Biochemist: Our starting design is a nanobody against the tyrosine recombinase XerC from Bacteroides clarus.

The target sequence is: MQTNLKLLFYLKRTEVKQDGTCPLMGRITIGKTVAQFSAKLTVPLFLWDARAGKLSGKSKQAVEINQALDRINVSIHSHYLQIMGLKGRITATEVKNAFQGIASAQETLVNYFARHNEEFGKRVGINREASTAEQYNISLNHLIRFIGKKYKVSDIPFSKLDLSFIESFDFYLRVELQRMPQTILGIVRHVRKMIKLAIGEGIITCDPFEGYTPVMERKVYVCVQSIIREISNIKSYVIYLKIN

The nanobody sequence is: EVQLLESGGGEVQPGGSLRLSCAASGFLFFVYAMSWYRQAPGKQREWVSTITVFDPTYYAESVKGRFTISRDNAKNTLYLQMSSLRAEDTAVYYCAKAERRLVFGPLGESEFKYWGQGTLVTVKP

In silico complex, binder last:
């Protein structure tokens, strides 16, 4: 896989110490995004080769520090590839946060939903029903499988959700899994609950599923029954439609 | 509280089979990677197998083709089916749970925060 990740090591020249050493910084560039971090190394200024991005010479100190820089480079690239595989897009800040063990600032739908379900499950037998917890877990399982099948990733950030997403999920449940309309409504309602909670927490500002209208029942069957109740002597017609 | 309880260990003849189980509780089982590790007397603990979400499986080269990891998400139970057992498979086998949700691919030992007490498997010479 070709990457657009660049990592540059440079000296923090505003903090040169009296003994001629200087803190080393790293800069991650991915497309138009940039993030900077401390390499947590202090290096002799006179050994730093800015063109090579490493210490010059073969002293024990130079070898050890250059090996540390190589380990940082490998780690940064490993996190980049992992996040690309999970989300399909990536910023320099996300790679930096993963490298430093800091939680990503961008929340993702499946992880948020899974956290919700775990917390919900801890309240079962106190102020929550076990059957409700099971329903949330069933919905989460369907969502994970859908995302994996449709998008070839394990999760999707809230920022990438749109009307097309929820319509494709409805199609998956209705056509591929052949679930009944009221079951689909329940599953979709759980996903919409996650959106509502995320809005309340400030993770997103508006409902990405605005305009989505799930079909509750087959309209032909329901419409015929409504018309039949208004027109007398139509029971035989209703039976005919149900058989066909 | 996360709990992992292994069972199914015992003595078996070379070429025999055993099935290990790990009963899990206290967490949402199906969103975590789960692993088996083993430690023979006097040796370092070594990775055996990992299963992740959607049930992709990964195996150490020494057990590939002989061991099968699986899980039953309805029963919150992890399994290791061991066949064609050899004396070198003698060890205490541990069930481990990854700390992070939705991790795909093999994980280093440091990623597994919760461990069971182990179950002893002995393959007689």
């Amino acid at each position: 896989m070709q990457t657009n990740l660049k990592l540059l090591f440079y000296l923090k020249r505003t903090e040169v110490k009296q003994d001629g050493t200087c803190p080393l910084m790293g800069r991650i560039t991915i497309g138009k995004t940039v993030a900077q971090f401390s390499a947590k190394l202090t290096v002799p200024l006179f050994l730093w080769d800015a063109r090579a991005g490493k210490l010059s010479g073969k002293s024990k100190q130079a070898v050890e520090i250059n090996q540390a820089l190589d380990r940082i480079n490998v780690s940064i690239h490993s996190h980049y590839l992992q996040i690309m595989g999970l989300k399909g897009r990536i910023t320099a800040t996300e790679v930096k946060n993963a490298f430093q063990g800091i939680a990503s600032a961008q929340e993702t739908l499946v992880n948020y939903f899974a956290r919700h379900n775990e917390e919900f499950g801890k309240r079962v037998g106190i102020n929550r029903e076990a059957s409700t917890a099971e329903q949330y877990n069933i919905s989460l399982n369907h969502l994970i499988r859908f995302i994996g099948k449709k998008y070839k990733v394990s999760d999707i950030p809230f920022s990438k959700l749109d009307l097309s997403f929820i319509e494709s999920f409805d199609f998956y449940l209705r056509v591929e899994l052949q679930r009944m309309p009221q079951t689909i409504l329940g599953i979709v309602r759980h996903v919409r609950k996650m959106i509502k909670l995320a809005i309340g927490e400030g993770i997103i500002t508006c409902d990405p599923f605005e305009g989505y209208t799930p079909v509750m029942e087959r309209k032909v069957y329901v419409c015929v029954q409504s018309i039949i109740r208004e027109i007398s002597n139509i029971k035989s017609y209703v039976i005919y439609l149900k058989i066909n | 509280e996360v709990q992992l309880l292994e069972s199914g260990g015992g003595e078996v003849q070379p070429g025999g089979s055993l099935r290990l189980s790990c009963a899990a509780s206290g967490f949402l089982f199906f969103v975590y990677a789960m692993s088996w590790y083993r430690q023979a007397p006097g040796k370092q603990r070594e990775w055996v197998s990992t299963i992740t979400v959607f049930d992709p499986t990964y195996y150490a080269e020494s057990v590939k083709g002989r061991f099968t990891i699986s899980r039953d998400n309805a029963k919150n139970t992890l399994y290791l089916q061991m066949s064609s057992l050899r004396a070198e498979d003698t060890a205490v086998y541990y069930c481990a749970k990854a700390e992070r949700r939705l991790v795909f691919g093999p994980l280093g030992e440091s990623e597994f925060k919760y461990w069971g007490q182990g179950t002893l498997v002995t393959v007689k010479p």

How does it sit?

Structural biologist: Every structure, gain, loss and tie here is a computational estimate rather than a measurement. Numbering runs sequentially along each chain, without an antibody scheme.

In the nanobody's CDR1 loop, Y32 and the L28 backbone hydrogen-bond to target E118, while F30 lies against target L140 and N141. F54 in CDR2 covers target I144, R145 and G148. In CDR3, R101 forms a salt bridge with target E118, L102 meets target V110 and N111, and F104 touches target S154.

Biochemist: For the first step, I'd welcome your opinion on whether L102N pushes predicted affinity up or down.

Structural biologist: Down. Leucine rests against V110 and N111 on a target helix, and with asparagine the nanobody has no reliable placement. A polar amide probably replaces that hydrophobic contact poorly. The starting design remains the parent, our best so far.

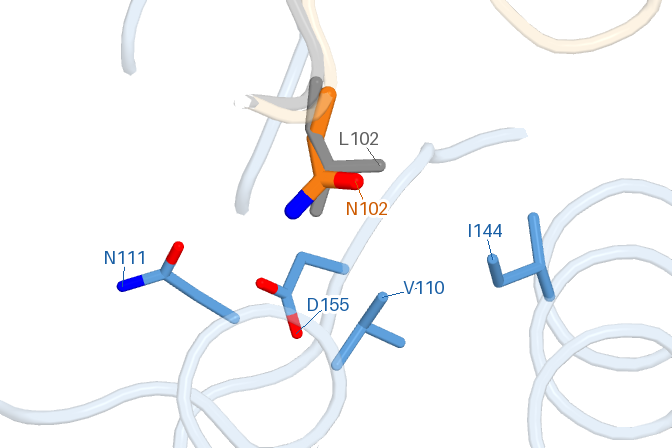
L102N is overlaid on the parent pose near target V110, N111, I144 and D155, with the old side chain gray, the new one orange and target residues blue. The close-ups each come from a single predicted structure, whose polar contacts are dashed; some don't hold up in repeat predictions, and the text doesn't count them.

Biochemist: Does F54L weaken predicted binding?

Structural biologist: No, it is predicted to strengthen it. Leucine keeps target I144 and R145 but gives up G148, and the pose shifts so that binder F104 also reaches target I144. Leucine may fit this helical surface more comfortably while staying hydrophobic. F54L is carried forward.

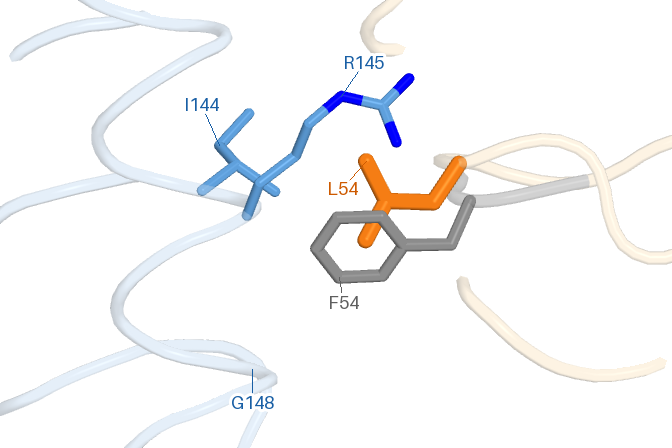
F54L is shown beside target I144, R145 and G148.

Biochemist: Frankly, is Y32F bad news?

Structural biologist: Yes, predicted binding suffers. Removing the hydroxyl removes the hydrogen bond to target E118, and the ring now only grazes that residue. Binder R101 also loses contact with target A114. The hydroxyl seems to secure CDR1 against the carboxylate.

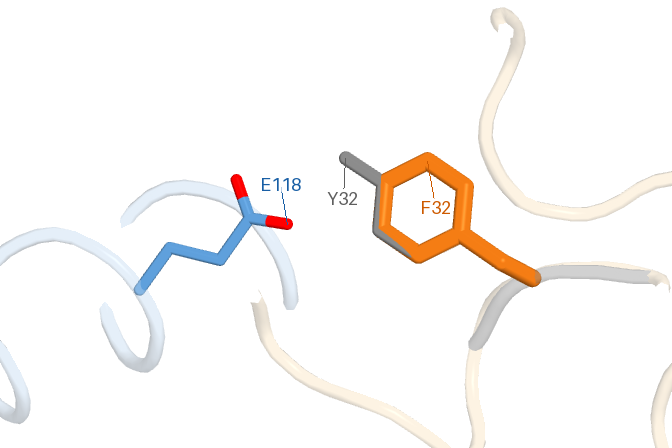
Y32F is shown near target E118, with the parent overlaid on the new pose.

Biochemist: Which way does R101E push predicted affinity?

Structural biologist: Far down. Arginine lies along target A114 and R115 and pairs with target E118, whereas the mutant has no dependable pose. Reversing the charge probably turns attraction to that glutamate into repulsion.

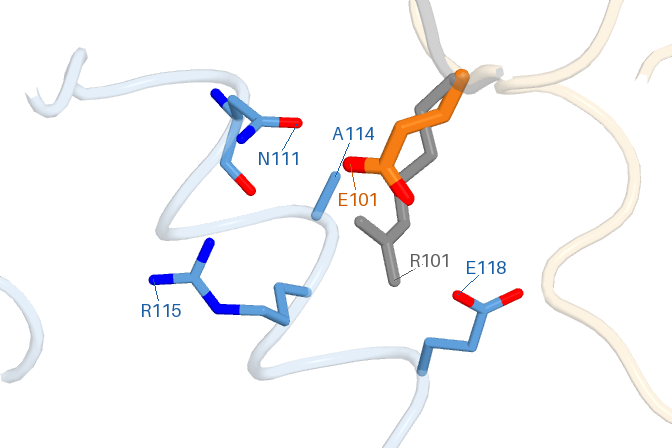
R101E is overlaid on the parent pose near target N111, A114, R115 and E118.

Biochemist: Is F30S expected to weaken binding?

Structural biologist: Yes, greatly. The parent's ring lies across target N137, L140 and N141, and with serine no convincing complex emerges. A small polar side chain presumably cannot cover that stretch of helix.

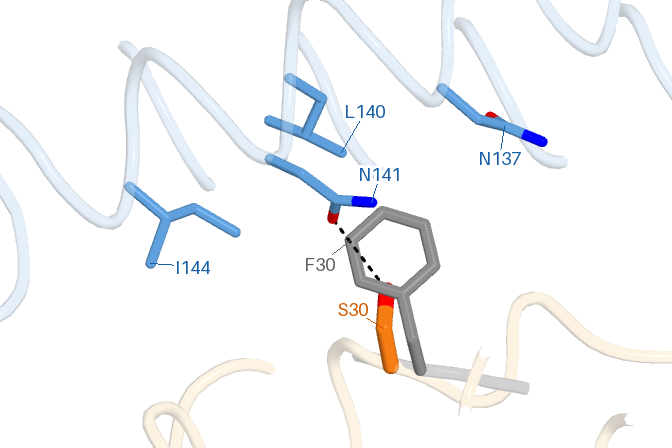
F30S is shown beside target N137, L140, N141 and I144.

Biochemist: Is F104V bad news?

Structural biologist: No, good news: predicted binding rises. Valine keeps target S154 and releases target I144, which binder F30 picks up as the pose shifts. Binder L102 gains a backbone hydrogen bond to target S154 and contact with target D155. Less bulk may let the neighbors settle closer. F104V joins F54L in the parent.

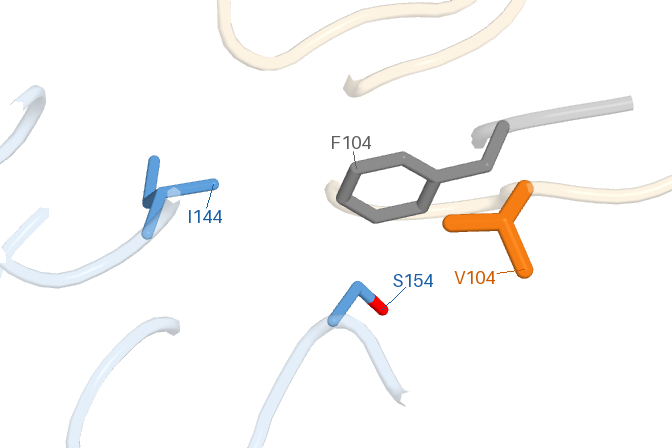
F104V is shown beside target I144 and S154.

Biochemist: Does Y32K move computed affinity up or down?

Structural biologist: Down. Lysine could in principle pair with target E118, but it hardly reaches it, and tyrosine's hydrogen bond is gone. The shifted pose loses the backbone hydrogen bonds of binder L28 and L102. Contacts form elsewhere, but binder K43 also approaches target K60, a like charge. Positive charge alone apparently cannot replace tyrosine.

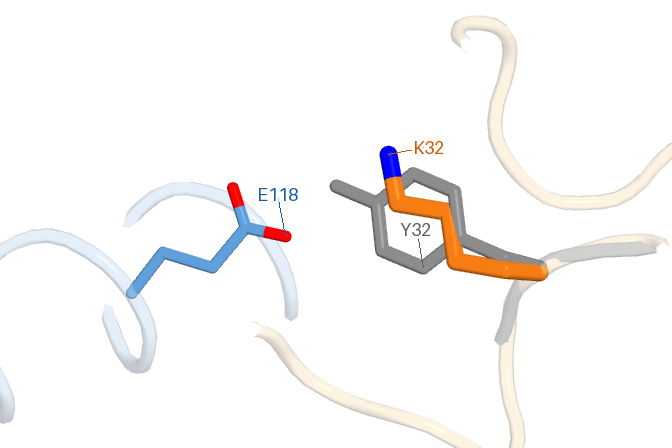
Y32K is shown near target E118, with the parent overlaid on the new pose.

Biochemist: Does L54H weaken modelled binding?

Structural biologist: Yes, it does. Histidine keeps target I144, trades R145 for S154 and hydrogen-bonds to the target's V153 backbone. The pose moves, and binder L28 loses its backbone bond to target E118. The new polar contact seemingly does not repay the rearrangement.

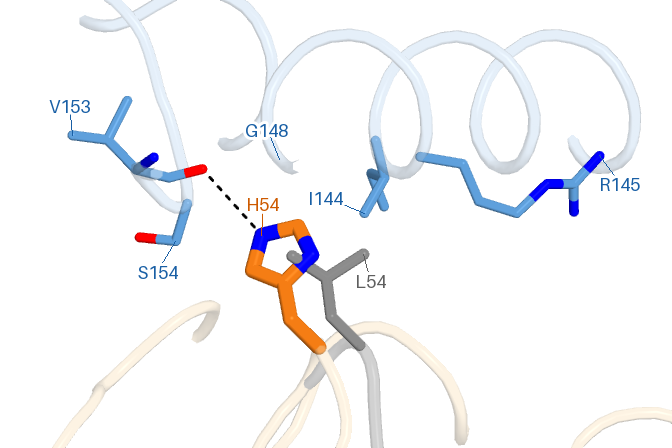
L54H is shown beside target I144, R145, G148, V153 and S154.

Biochemist: Are Y32N, L54W and V104H together bad news?

Structural biologist: Yes, predicted binding suffers badly. In the parent, Y32 bonds to target E118, L54 meets target I144 and R145, and V104 touches target S154. The variant cannot be placed reliably. A lost hydrogen bond and added bulk are plausible causes, but this step cannot apportion blame.

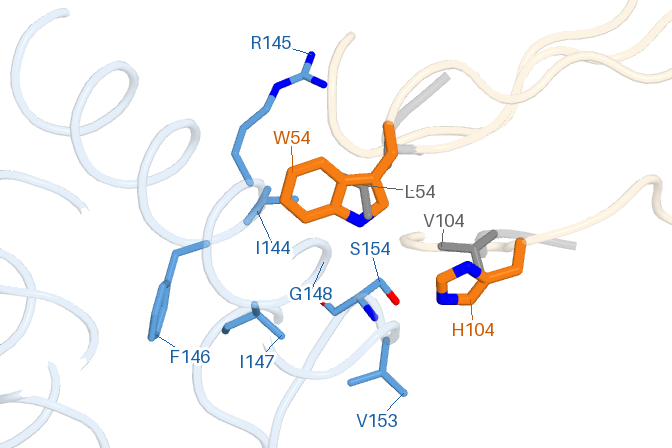
L54W and V104H are overlaid on the parent pose near target I144, R145, G148, V153 and S154.

Biochemist: What is your view on L28R: predicted affinity up or down?

Structural biologist: Down sharply. Leucine leans against target E118 and bonds to it through the backbone, while arginine leaves the pose uncertain. Despite the nearby acid, a long charged side chain may not fit here.

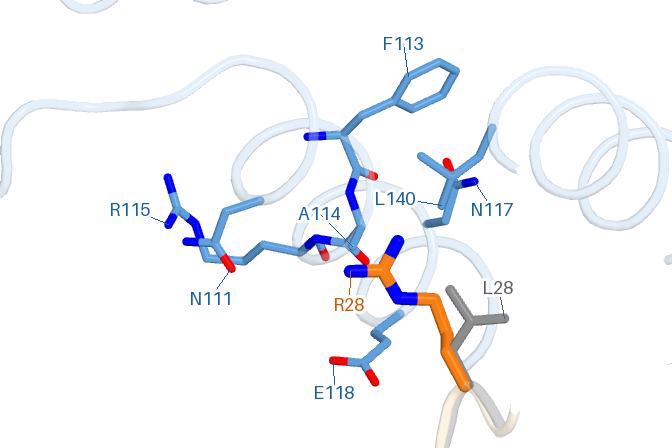
L28R is overlaid on the parent pose near target A114, R115, N117, E118 and L140.

Biochemist: Does R101N weaken predicted binding?

Structural biologist: Yes. Asparagine keeps the hydrogen bond that arginine makes to target N111 in this parent, but loses target R115 and the salt bridge to E118. The shifted pose adds contacts elsewhere while breaking the binder's L28 backbone bond. Arginine's reach and charge probably both matter.

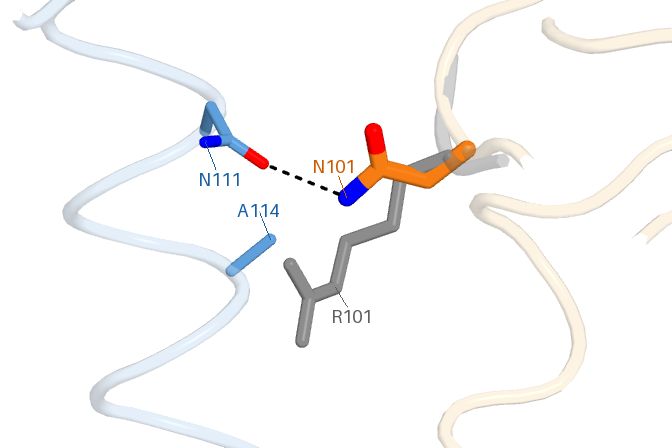
R101N is shown near target N111 and A114, with the parent overlaid on the new pose.

Biochemist: And is R101A bad news?

Structural biologist: Yes, computed binding falls steeply, with no trustworthy pose. A methyl group can supply neither the salt bridge to target E118 nor the hydrogen bond to target N111, which may explain why alanine costs more than asparagine.

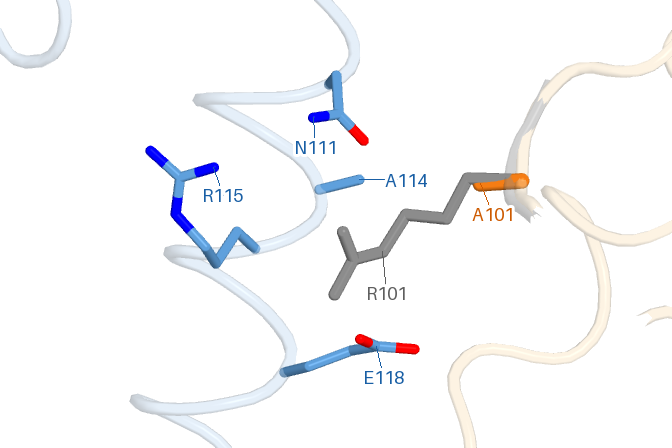
R101A is overlaid on the parent pose near target N111, A114, R115 and E118.

Biochemist: Would you expect L54G to push affinity up or down?

Structural biologist: Far down, in the prediction. Glycine only brushes target I144 and R145, where leucine sits snugly. Binder V53 moves onto target I144, and binder L28 loses its backbone bond. Lost hydrophobic surface and a more flexible CDR2 could both contribute.

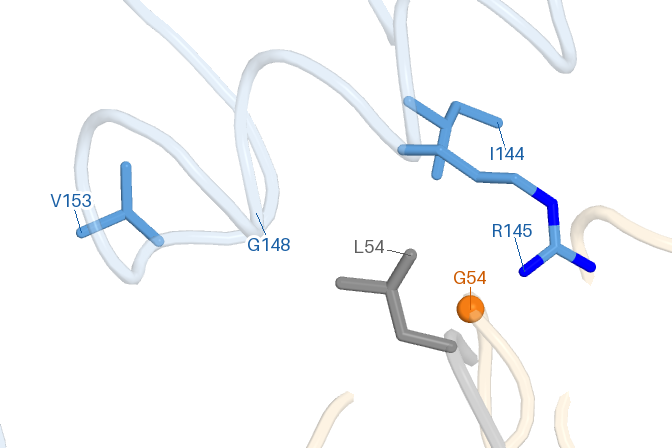
L54G is shown beside target I144, R145, G148 and V153.

Biochemist: Does L54Y weaken predicted binding?

Structural biologist: No, it looks about the same. Tyrosine leaves target I144 and R145 for G148, K152, V153 and S154, while binder V53 takes over target I144. New contacts, including some from the nanobody framework, may offset losing the binder's L28 backbone bond. The parent keeps leucine.

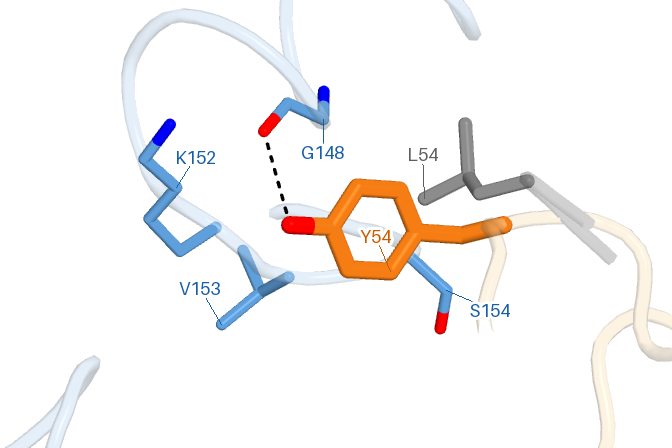
L54Y is shown near target G148, K152, V153 and S154, with the parent overlaid on the new pose.

Biochemist: Is combining P56I, V104D and G108E bad news?

Structural biologist: No, very good news: predicted binding rises greatly. Where valine simply touches target S154, aspartate hydrogen-bonds to target H79 and to the S154 side chain and backbone. It also contacts target V153 and pairs backbone to backbone with target F99. Binder positions 56 and 108 have no steady contacts in the parent; now E108 forms a salt bridge with target K40, while I56 just skims target R71.

As the pose shifts, binder V53 engages target I144 and R145, binder L54 trades target R145 for G148, and binder L28 loses its backbone bond. The new polar contacts plausibly drive the gain, but no mutation is tested alone. All three enter the parent.

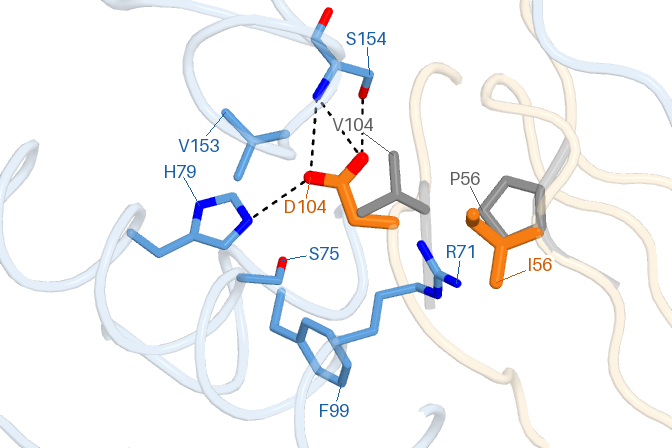
V104D and P56I are shown near target R71, H79, F99, V153 and S154, with the previous parent overlaid on the new pose.

Biochemist: Which way do L54V, R101L and E108Q together push predicted affinity?

Structural biologist: Far down. Valine keeps target I144 but loses G148, V153 and S154. L101 merely rests against target N111, without arginine's salt bridge to target E118, and Q108 lets go of target K40. Losing the charge pairs probably hurts, though that cannot be separated from the reduced packing.

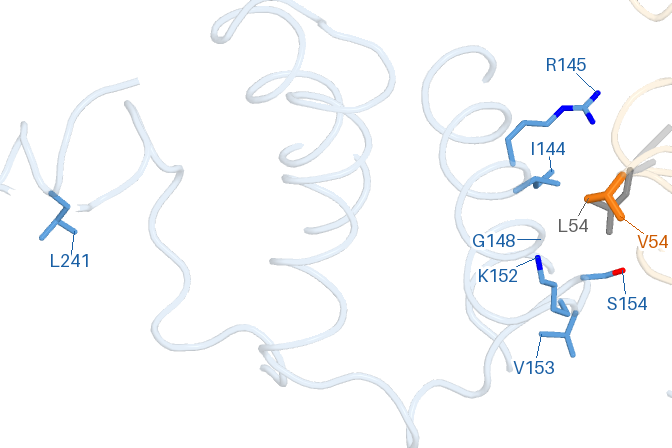
L54V is shown beside target I144, G148, V153 and S154.

Biochemist: Do Y32H, R100Y and D104Q weaken modelled binding?

Structural biologist: Yes, severely. H32 loses the hydrogen bond to target E118, and Y100 loses arginine's contact with target I102. Q104 still touches target V153 and S154 but makes none of aspartate's hydrogen bonds. Binder V53 and L54 shed contacts too. Any of the mutations could contribute, and the parent stays.

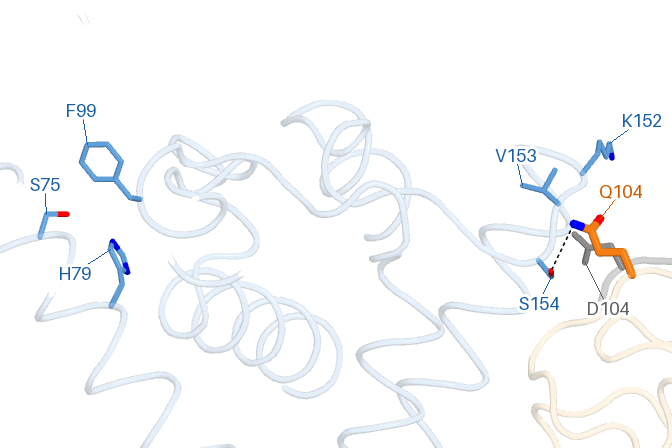
D104Q is shown beside target H79, F99, V153 and S154.

Biochemist: So which design comes out best?

Structural biologist: The one carrying F54L, P56I, F104D (by way of valine) and G108E. It is predicted to bind far better than the start, with a confidently modelled interface.

Its sequence is: EVQLLESGGGEVQPGGSLRLSCAASGFLFFVYAMSWYRQAPGKQREWVSTITVLDITYYAESVKGRFTISRDNAKNTLYLQMSSLRAEDTAVYYCAKAERRLVDGPLEESEFKYWGQGTLVTVKP

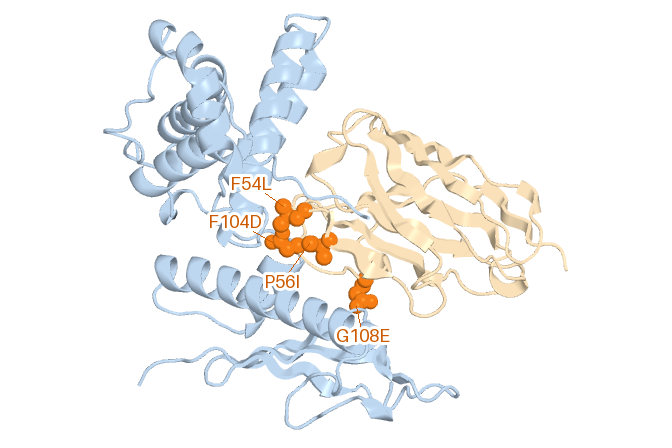
The final complex shows the target in pale blue and the binder in pale orange, with side chains that differ from the start as orange spheres.

Biochemist: What does this target want from a binder?

Structural biologist: The predictions favor meeting target E118 with a tyrosine hydroxyl at binder position 32 and an arginine at 101. Around these, they favor hydrophobic cover for the target helices from binder L28, F30, L54 and L102, with tyrosine tolerated at 54. They also favor aspartate at 104 facing target H79 and S154, and glutamate at 108 facing target K40, although that gain comes as a package with binder I56.

They argue against removing or reversing the binder's charge at 101, replacing its tyrosine at 32, putting glycine or histidine at 54, or swapping its hydrophobic residues at 28, 30 and 102 for polar or charged ones.